The target was an SKP1 component dimerisation domain-containing protein from Strongyloidea, possibly a single domain of it.

Target sequence: MISDVEKKSPELGKRMRKVLEANCARLEGLSPAATEYSKKVIHFVTHVMCSLTLGKDLCFKEADELHEEFKKLSPEDQAALKKNNPDVEF

Starting nanobody (VHH) binder, numbered sequentially along the chain: EVQLVESGGGVVQPGGSLRLSCAASGSGSNPFASAWYRQAPGKQRELVALIFLDDITDSADSVKGRFTISRVNAKDTVYLQMNSLRPEDTALYYCYMLSLRGLRLEPYWGQGTLVTVSS

Modelled complex:
């Protein structure tokens, strides 16, 4: 998806890639399972950004799947994610 | 439920400026992305400018350098600063907000505000 944005606008695609990398780097302090889930969320969010930029339809099903995956995390991991993101409804 | 109210439209001469505002009201406004679209008579609705939560922006080539999208600290109001207006900018301008709340995508549209650029 970012590569498709880069074809349309190399500079915009580069900025999106930097934001993705920075967000992934800020996952310190989470368990391996919580880190992997957070990476999926960051990639989903990036995919939404690219789809809006490219004029593509949005897929709502992936959001539901990520919500169900959140429920499979341990209570400790769920609490850590909610503590780090108090404005997000998981 | 989120409601979007646009304002700031009007009639302006070529070369003039306008600032459109889009105020979000209602509970639980958590914008992931906000945008301005426009629709001129006889044409399809087109994206004008887009702003994401992390302040990455994009704009249509036809308005690049002339229009700037922005928002305030509370993220409940989005602006479109339109400078160096041309007659081809005449359109109904719509505010769009994509809310990402608990990973649910919720699109919202405003009713539109009319911008007319004429001599």
């Amino acid at each position: 998806m970012i590569s498709d944005v880069e074809k349309k606008s190399p500079e915009l695609g580069k900025r999106m890639r930097k934001v993705l990398e920075a967000n992934c780097a800020r996952l310190e302090g989470l368990s391996p399972a919580a880190t992997e889930y957070s990476k999926k969320v960051i990639h989903f969010v990036t995919h939404v950004m690219c789809s809006l930029t490219l004029g593509k339809d949005l897929c709502f099903k992936e959001a539901d799947e990520l919500h169900e995956e959140f429920k499979k995390l341990s209570p400790e991991d769920q609490a850590a994610l909610k503590k780090n993101n108090p404005d997000v409804e998981f | 439920e989120v409601q979007l109210v646009e304002s700031g439209g009007g009639v302006v001469q070529p070369g003039g400026s306008l600032r459109l505002s889009c105020a979000a009201s209602g509970s639980g406004s958590n914008p992931f992305a906000s945008a301005w679209y426009r629709q001129a008579p006889g044409k399809q609705r087109e994206l004008v400018a887009l702003i994401f939560l992390d302040d990455i922006t994009d704009s249509a080539d036809s308005v690049k350098g002339r229009f700037t999208i922005s928002r305030v600290n509370a993220k409940d109001t989005v602006y479109l600063q339109m400078n160096s207006l041309r007659p081809e900018d005449t359109a109904l301008y719509y505010c769009y907000m994509l809310s990402l709340r608990g990973l649910r995508l919720e699109p919202y549209w405003g009713q539109g505000t009319l911008v007319t650029v004429s001599s």

All structures and binding effects described here were predicted by computation, not measured.

The first mutant combined R104A and P107G in the binder's CDR3, where R104 grazed target A63 and P107 made no lasting contact. It scored below the starting design, which remained the reference, the best design so far. The mutant could not be placed reliably on the target. Replacing proline with glycine may have loosened the loop, but the effect of losing the arginine could not be separated from this.

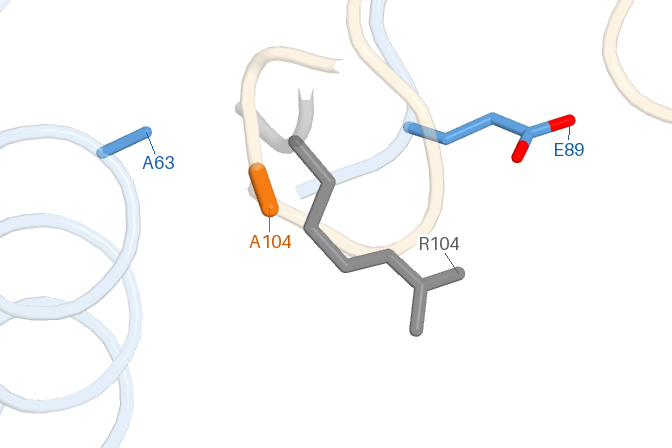
R104A beside target A63 and E89, with the old side chain in gray, the new one in orange and target residues in blue. These views use one predicted model apiece and draw its polar contacts as dashes; the text goes by what most predictions agree on, which may be fewer bonds.

The next mutant paired F32Y in CDR1 with L105F in CDR3. Binder F32 lay against target V45, V48 and M49, and binder L105 against target F44, V48 and F60. Predicted affinity was essentially unchanged, and neither substitution was kept. F105 retained the leucine's partners, whereas Y32 held only M49, perhaps because its hydroxyl suited the nonpolar valines poorly. Opposing effects may have cancelled.

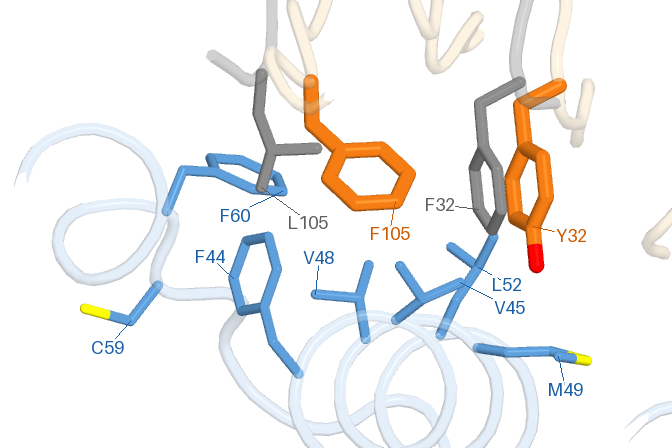
L105F and F32Y among target F44, V45, V48, M49 and F60.

N30F and L98D altered a CDR1 asparagine that brushed target D87 and a CDR3 leucine that rested on target L58. The calculation disfavored the pair and gave no dependable binding pose. Placing a charged carboxylate against a leucine was a plausible cost, although N30F may also have contributed.

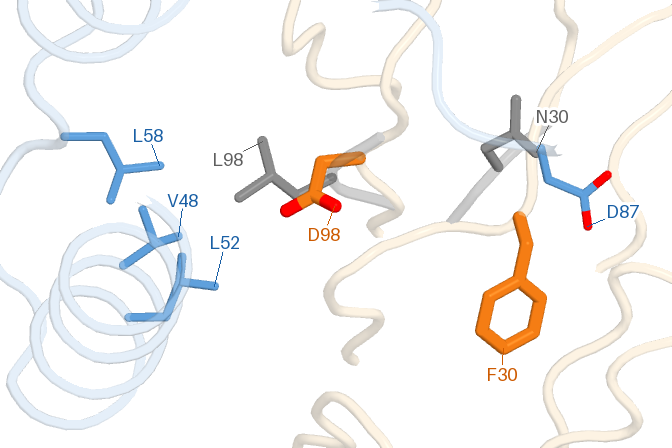
L98D and N30F, overlaid on the earlier design's pose, with target V48, L52, L58 and D87.

L105M alone changed the binder leucine facing target F44, V48 and F60. This mutant was predicted to bind more tightly and became the reference. Methionine kept the same partners, and its flexible, unbranched chain may have fitted better between the aromatic rings. Elsewhere, binder L50 reached target T53, binder Y96 reached target L52, and target M16 passed from binder I56 to binder F52.

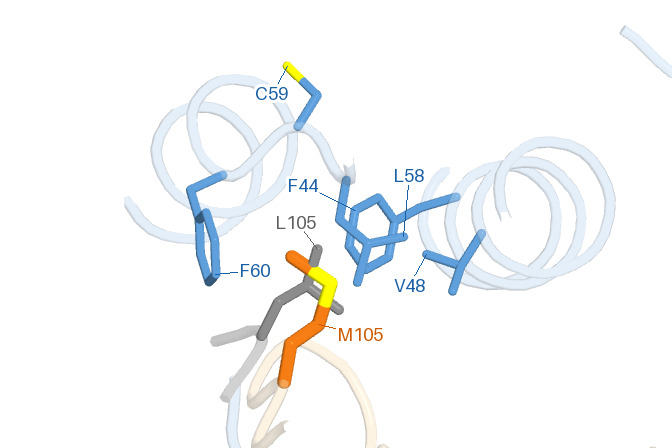
L105M with target F44, V48, L58, C59 and F60.

L50F enlarged the CDR2 residue that now contacted target L52 and T53. Predicted affinity fell sharply, and the substitution was discarded. No reliable pose emerged, so any explanation was tentative, but a rigid ring may have been too bulky for the space that leucine filled.

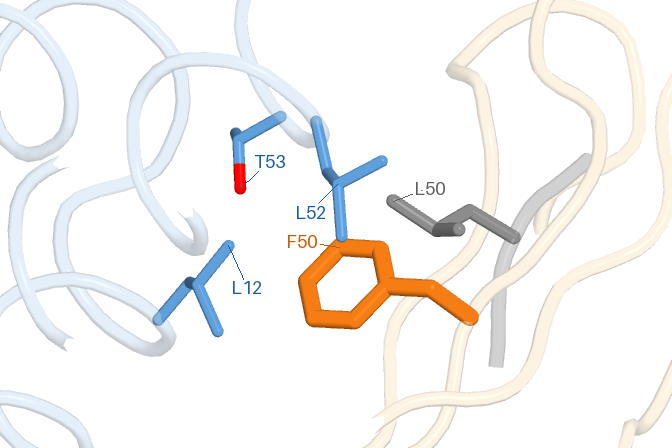
L50F near target L12, L52 and T53.

P107E replaced the CDR3 proline that had no persistent partner on the target. The modelled interface improved, and the substitution was carried forward. E107 lay against target F60, presumably through the nonpolar part of its side chain. The backbone of binder G102 and binder R104 both gained hydrogen bonds to target H67, and binder R101 packed against target E89, while binder L103 lost a backbone hydrogen bond to E89. These shifts suggested that the loop had settled differently. Removing proline was not necessarily sufficient, since the earlier mutant containing P107G had scored below its reference.

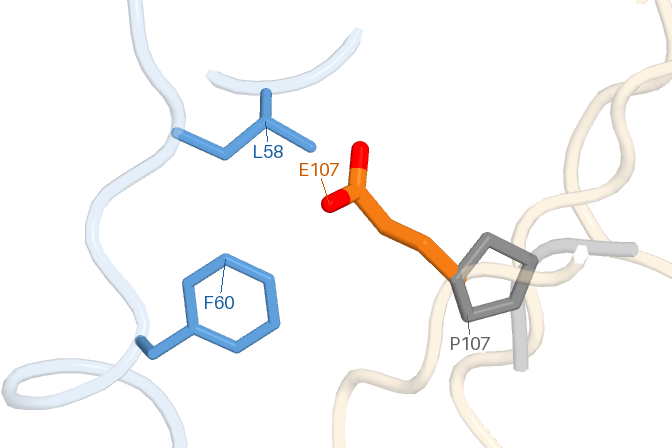
P107E beside target L58 and F60.

I56L exchanged one isomer for another at a CDR2 position that, in the reference, contacted target R15. The mutant scored level with the reference and was not adopted. L56 reached target L12 and M16 as well as R15, but this broader contact brought no predicted benefit.

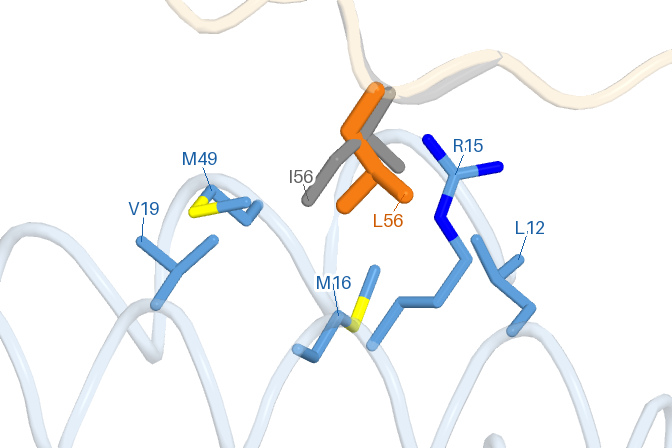
I56L with target L12, R15, M16, V19 and M49.

L50M and F52Y were made together in CDR2, where L50 touched target L52 and T53, and F52 touched target M49 and L52. The mutant scored far below the reference. M50 kept only target L52, while Y52 retained its packing and added hydrogen bonds to target T53 and the backbone of M49. However, binder G102 and R104 lost their hydrogen bonds to target H67, and G102 also lost its backbone pairing with target E89. The new polar contacts may have come at the price of displacing CDR3.

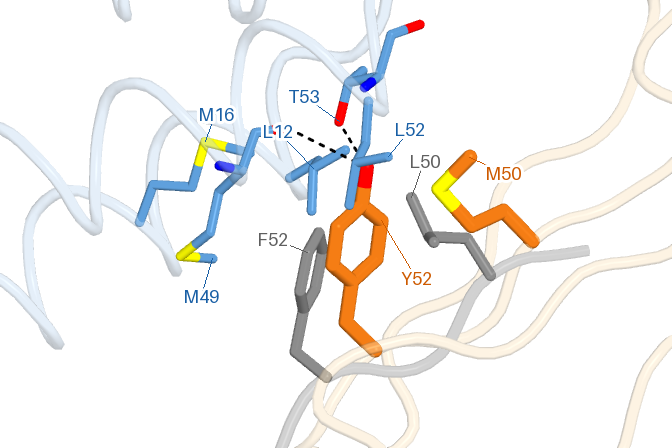
F52Y and L50M with target L12, M16, M49, L52 and T53.

Another mutant combined L53F, L103Y and E107M. Binder L53 had no stable contact, L103 sat against target V41 and L66, and E107 against target F60. It was predicted to bind much more weakly. F53 only skimmed target M49, M107 stayed on F60, and Y103 contacted target V41, V88 and F90 but no longer L66. Binder Y96 left target L52, and the bond from binder G102 to target H67 disappeared. The larger tyrosine may have shifted the loop, although no substitution was tested alone.

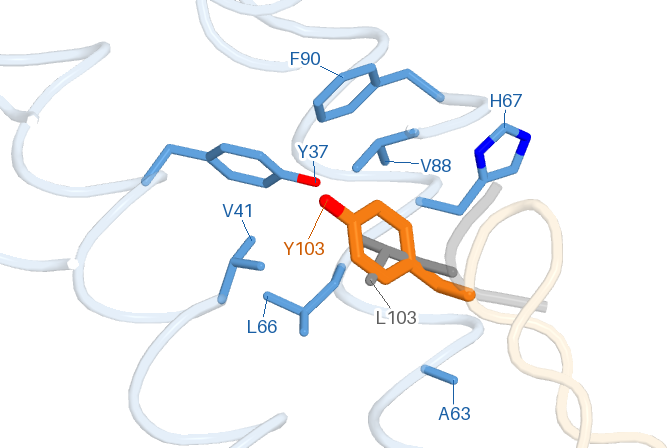
L103Y among target Y37, V41, L66, H67, V88 and F90.

F52Q and I56K introduced polar side chains into CDR2, where F52 packed against target M49 and L52, and I56 against target R15. The modelled interface deteriorated severely, leaving no trustworthy pose. Glutamine removed an aromatic ring from a hydrophobic patch, and lysine would have brought a positive charge close to R15. Either could have accounted for the loss.

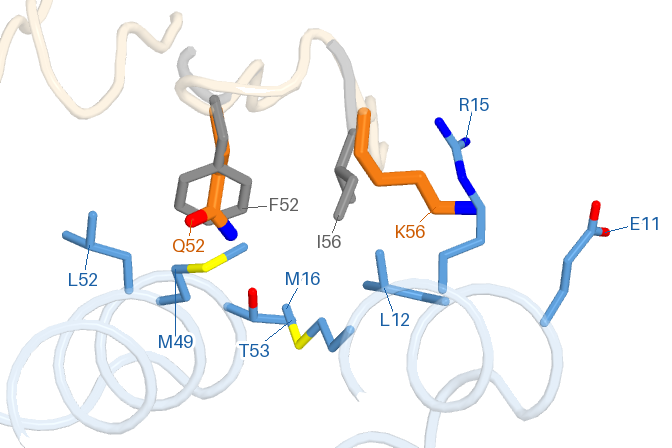
F52Q and I56K, overlaid on the earlier design's pose, with target L12, R15, M16, M49 and L52.

D54N, I56L and D58F were then combined in CDR2. Binder D54 lightly touched target V19, I56 contacted target R15, and D58 formed a salt bridge with target K8 and packed against L12. Predicted affinity rose, and all three substitutions entered the reference. N54 remained marginal, L56 spanned target L12, R15 and M16, and F58 lay across target K8, S9, L12 and T53. Binder L53 also gained target D87 and binder L103 gained target F44, while binder F52 left target L52. Because I56L alone had been neutral, the ring at 58 was a likely contributor, its broad packing perhaps outweighing an exposed salt bridge. A role for D54N was not excluded.

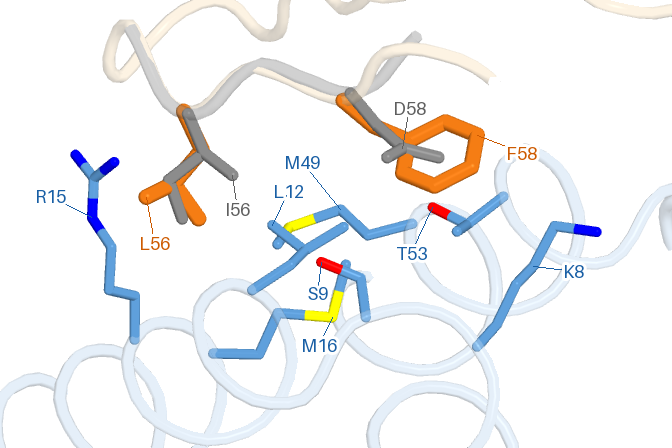
I56L and D58F with target K8, S9, L12, R15, M16 and T53.

The next mutant carried N54D, L100G and L103F. Binder N54 grazed target V19, L100 grazed target F44, V45 and V88, and L103 was enclosed by target V41, F44, L66, V88 and F90. The calculation strongly disfavored it. D54 and G100 made no consistent contact, and F103 gave up V88 while reaching target A63 and H67. Binder R101 lost its salt bridge to target E89 and packed against D87, which binder L53 had left. As with L103Y, a ring at 103 accompanied a large decline, but the glycine or the restored charge could also have been responsible.

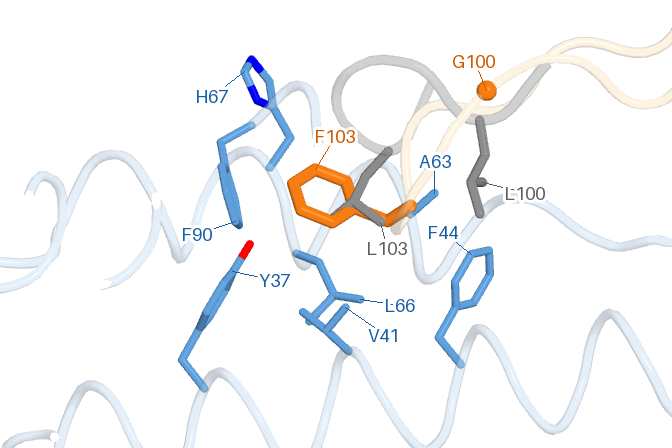
L103F and L100G with target Y37, V41, F44, A63, L66, H67 and F90.

S29A, L53S and L100I changed a CDR1 serine with no regular partner, a CDR2 leucine resting on target D87, and the CDR3 leucine at the edge of target F44, V45 and V88. Predicted affinity held about steady, so the reference was retained. A29 and S53 made no lasting contact, and I100 only brushed target V48 and E89. The packing of binder L53 on D87 therefore appeared dispensable.

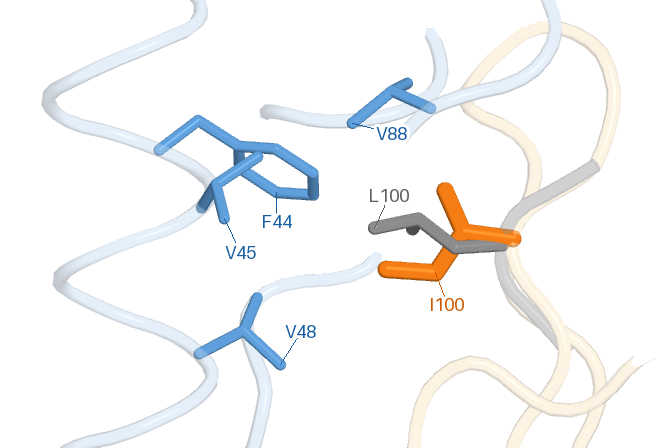
L100I near target F44, V45, V48 and V88.

F52W, L56I and M105F were tested together. Binder F52 contacted target M16 and M49, L56 contacted target L12, R15 and M16, and M105 contacted target F44, L58, C59, F60 and A63. This mutant scored well below the reference, by a large margin. W52 added target L12, I56 retreated to R15, and F105 touched F44, V48 and F60. Binder F32 lost target V48, and binder G102 lost its bond to target H67. Phenylalanine at 105 and isoleucine at 56 had each been tolerated earlier, so the bulky tryptophan was a suspect, along with loss of the favorable methionine.

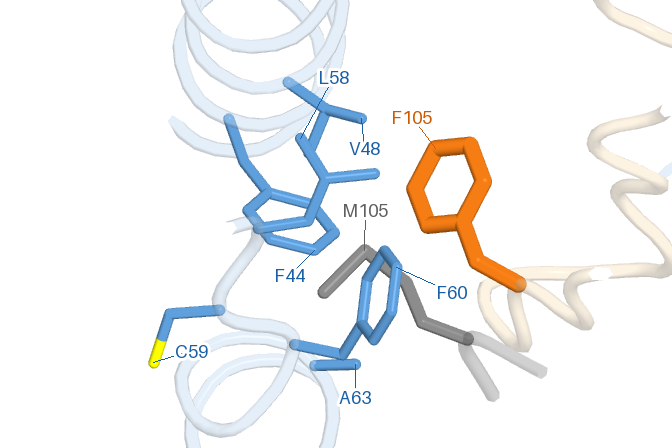
M105F with target F44, V48, L58, C59, F60 and A63.

G28I and D55G altered a CDR1 glycine that made no steady contact and a CDR2 aspartate that just reached target R15. The mutant was favored by the calculation, and both substitutions were kept. I28 stayed clear of the target, G55 remained at the margin of R15, and binder F52 lost target M16. The contacts did not explain the gain, though glycine may have eased the CDR2 turn.

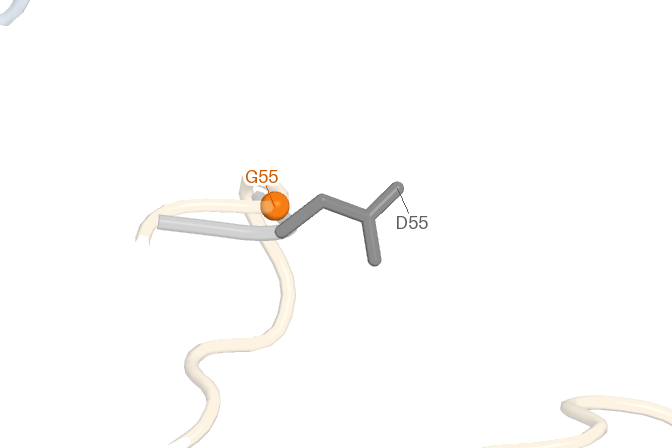
D55G, with no target residue close enough to be drawn.

A33V enlarged a CDR1 alanine in slight contact with target L52. The mutant was predicted to bind far more weakly and was dropped. V33 packed against target L52, and binder F52 regained target M16, so lost contacts were not the evident cause. The branched side chain may have crowded its neighbours or strained the base of the loop.

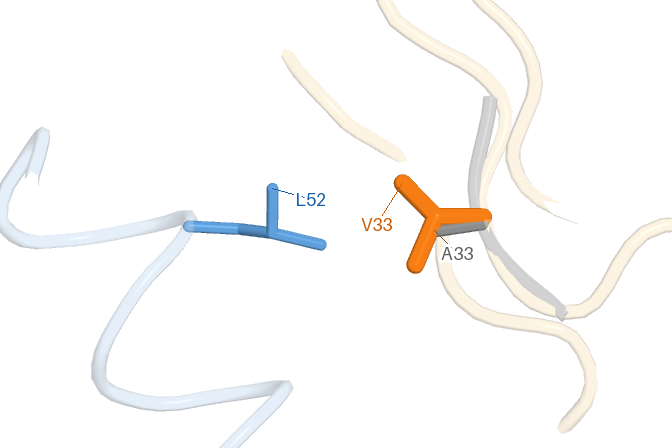
A33V beside target L52.

S29K and N54Q changed the noncontacting CDR1 serine and the CDR2 asparagine that lay at the fringe of target V19, M49 and D87. Predicted affinity increased, and this mutant became the reference. K29 found no stable partner, whereas Q54 packed against V19 and M49 and hydrogen-bonded to D87. Binder L56 also reached target V19. Glutamine's extra methylene probably supplied the necessary reach, although its effect was not isolated from that of S29K.

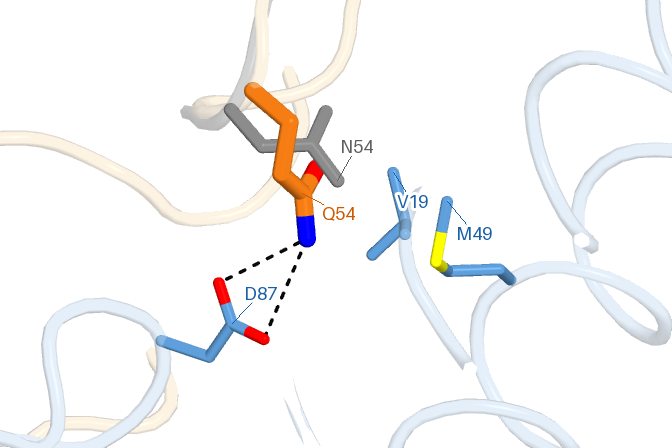
N54Q with target V19, M49 and D87.

L50D put a carboxylate in place of the binder leucine contacting target L52 and T53. The modelled interface deteriorated greatly, and the substitution was rejected. D50 formed a hydrogen bond to T53 but no longer packed against L52, and binder F32 and Q54 lost their contacts with target D87. One hydrogen bond probably could not offset placing a charge beside a nonpolar surface. Together with the mutants containing L50F and L50M, this suggested that both the shape and the hydrophobicity of leucine mattered.

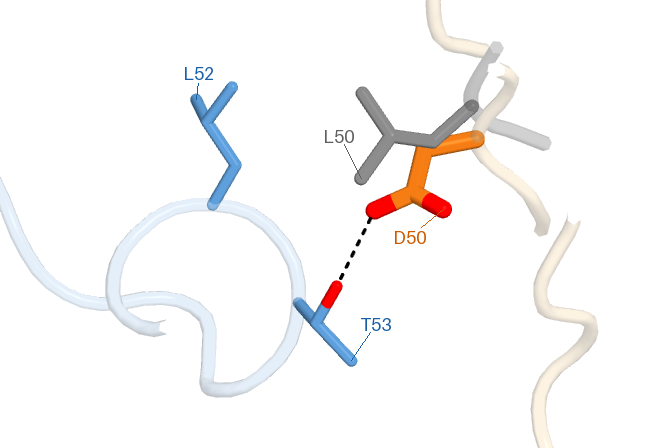
L50D beside target L52 and T53.

The best design overall carried G28I, S29K, D54Q, D55G, I56L, D58F, L105M and P107E. It scored far above the starting design, and its interface was predicted with confidence.

Final sequence: EVQLVESGGGVVQPGGSLRLSCAASGSIKNPFASAWYRQAPGKQRELVALIFLQGLTFSADSVKGRFTISRVNAKDTVYLQMNSLRPEDTALYYCYMLSLRGLRMEEYWGQGTLVTVSS

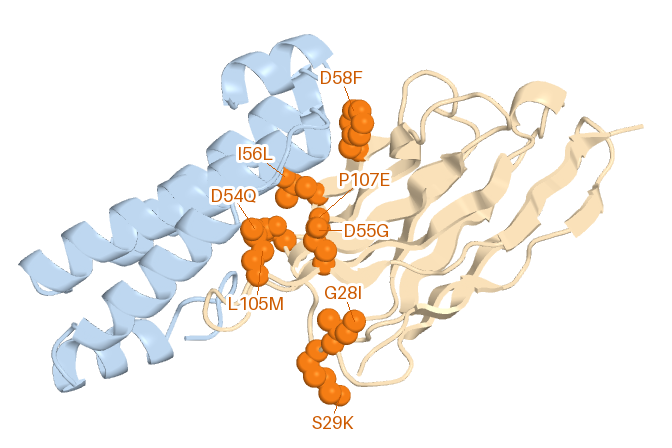
The final complex, with the target in pale blue, the binder in pale orange and side chains that differ from the start as orange spheres.

For this target, the predictions favored closely fitted hydrophobic side chains bordered by hydrogen bonds and a salt bridge. In CDR1 and CDR2, the best design had F32 on target V45, V48 and M49, a small residue at 33, leucine at 50 against target L52 and T53, and F52 on target M16 and M49. Leucine or isoleucine at 56 faced target R15, and F58 covered target K8, S9 and L12. Glutamine at 54 reached target D87, and the backbone of G55 bonded to R15.

In CDR3, the predictions favored L98 on target L58, leucine at 103 among target F44, L66, V88 and F90, flexible methionine at 105 between target F44 and F60, and glutamate at 107 beside F60. Binder R101, G102 and R104 supplied the polar links to target E89 and H67.

The clearest changes to avoid were a ring or a negative charge at binder position 50 and valine at 33. Replacements of F52, rings at 103 and aspartate at 98 were also disfavored, though only in combination with other substitutions. Added contacts did not by themselves raise predicted affinity, and several of the largest losses coincided with disruption of the CDR3 links to target H67 or E89.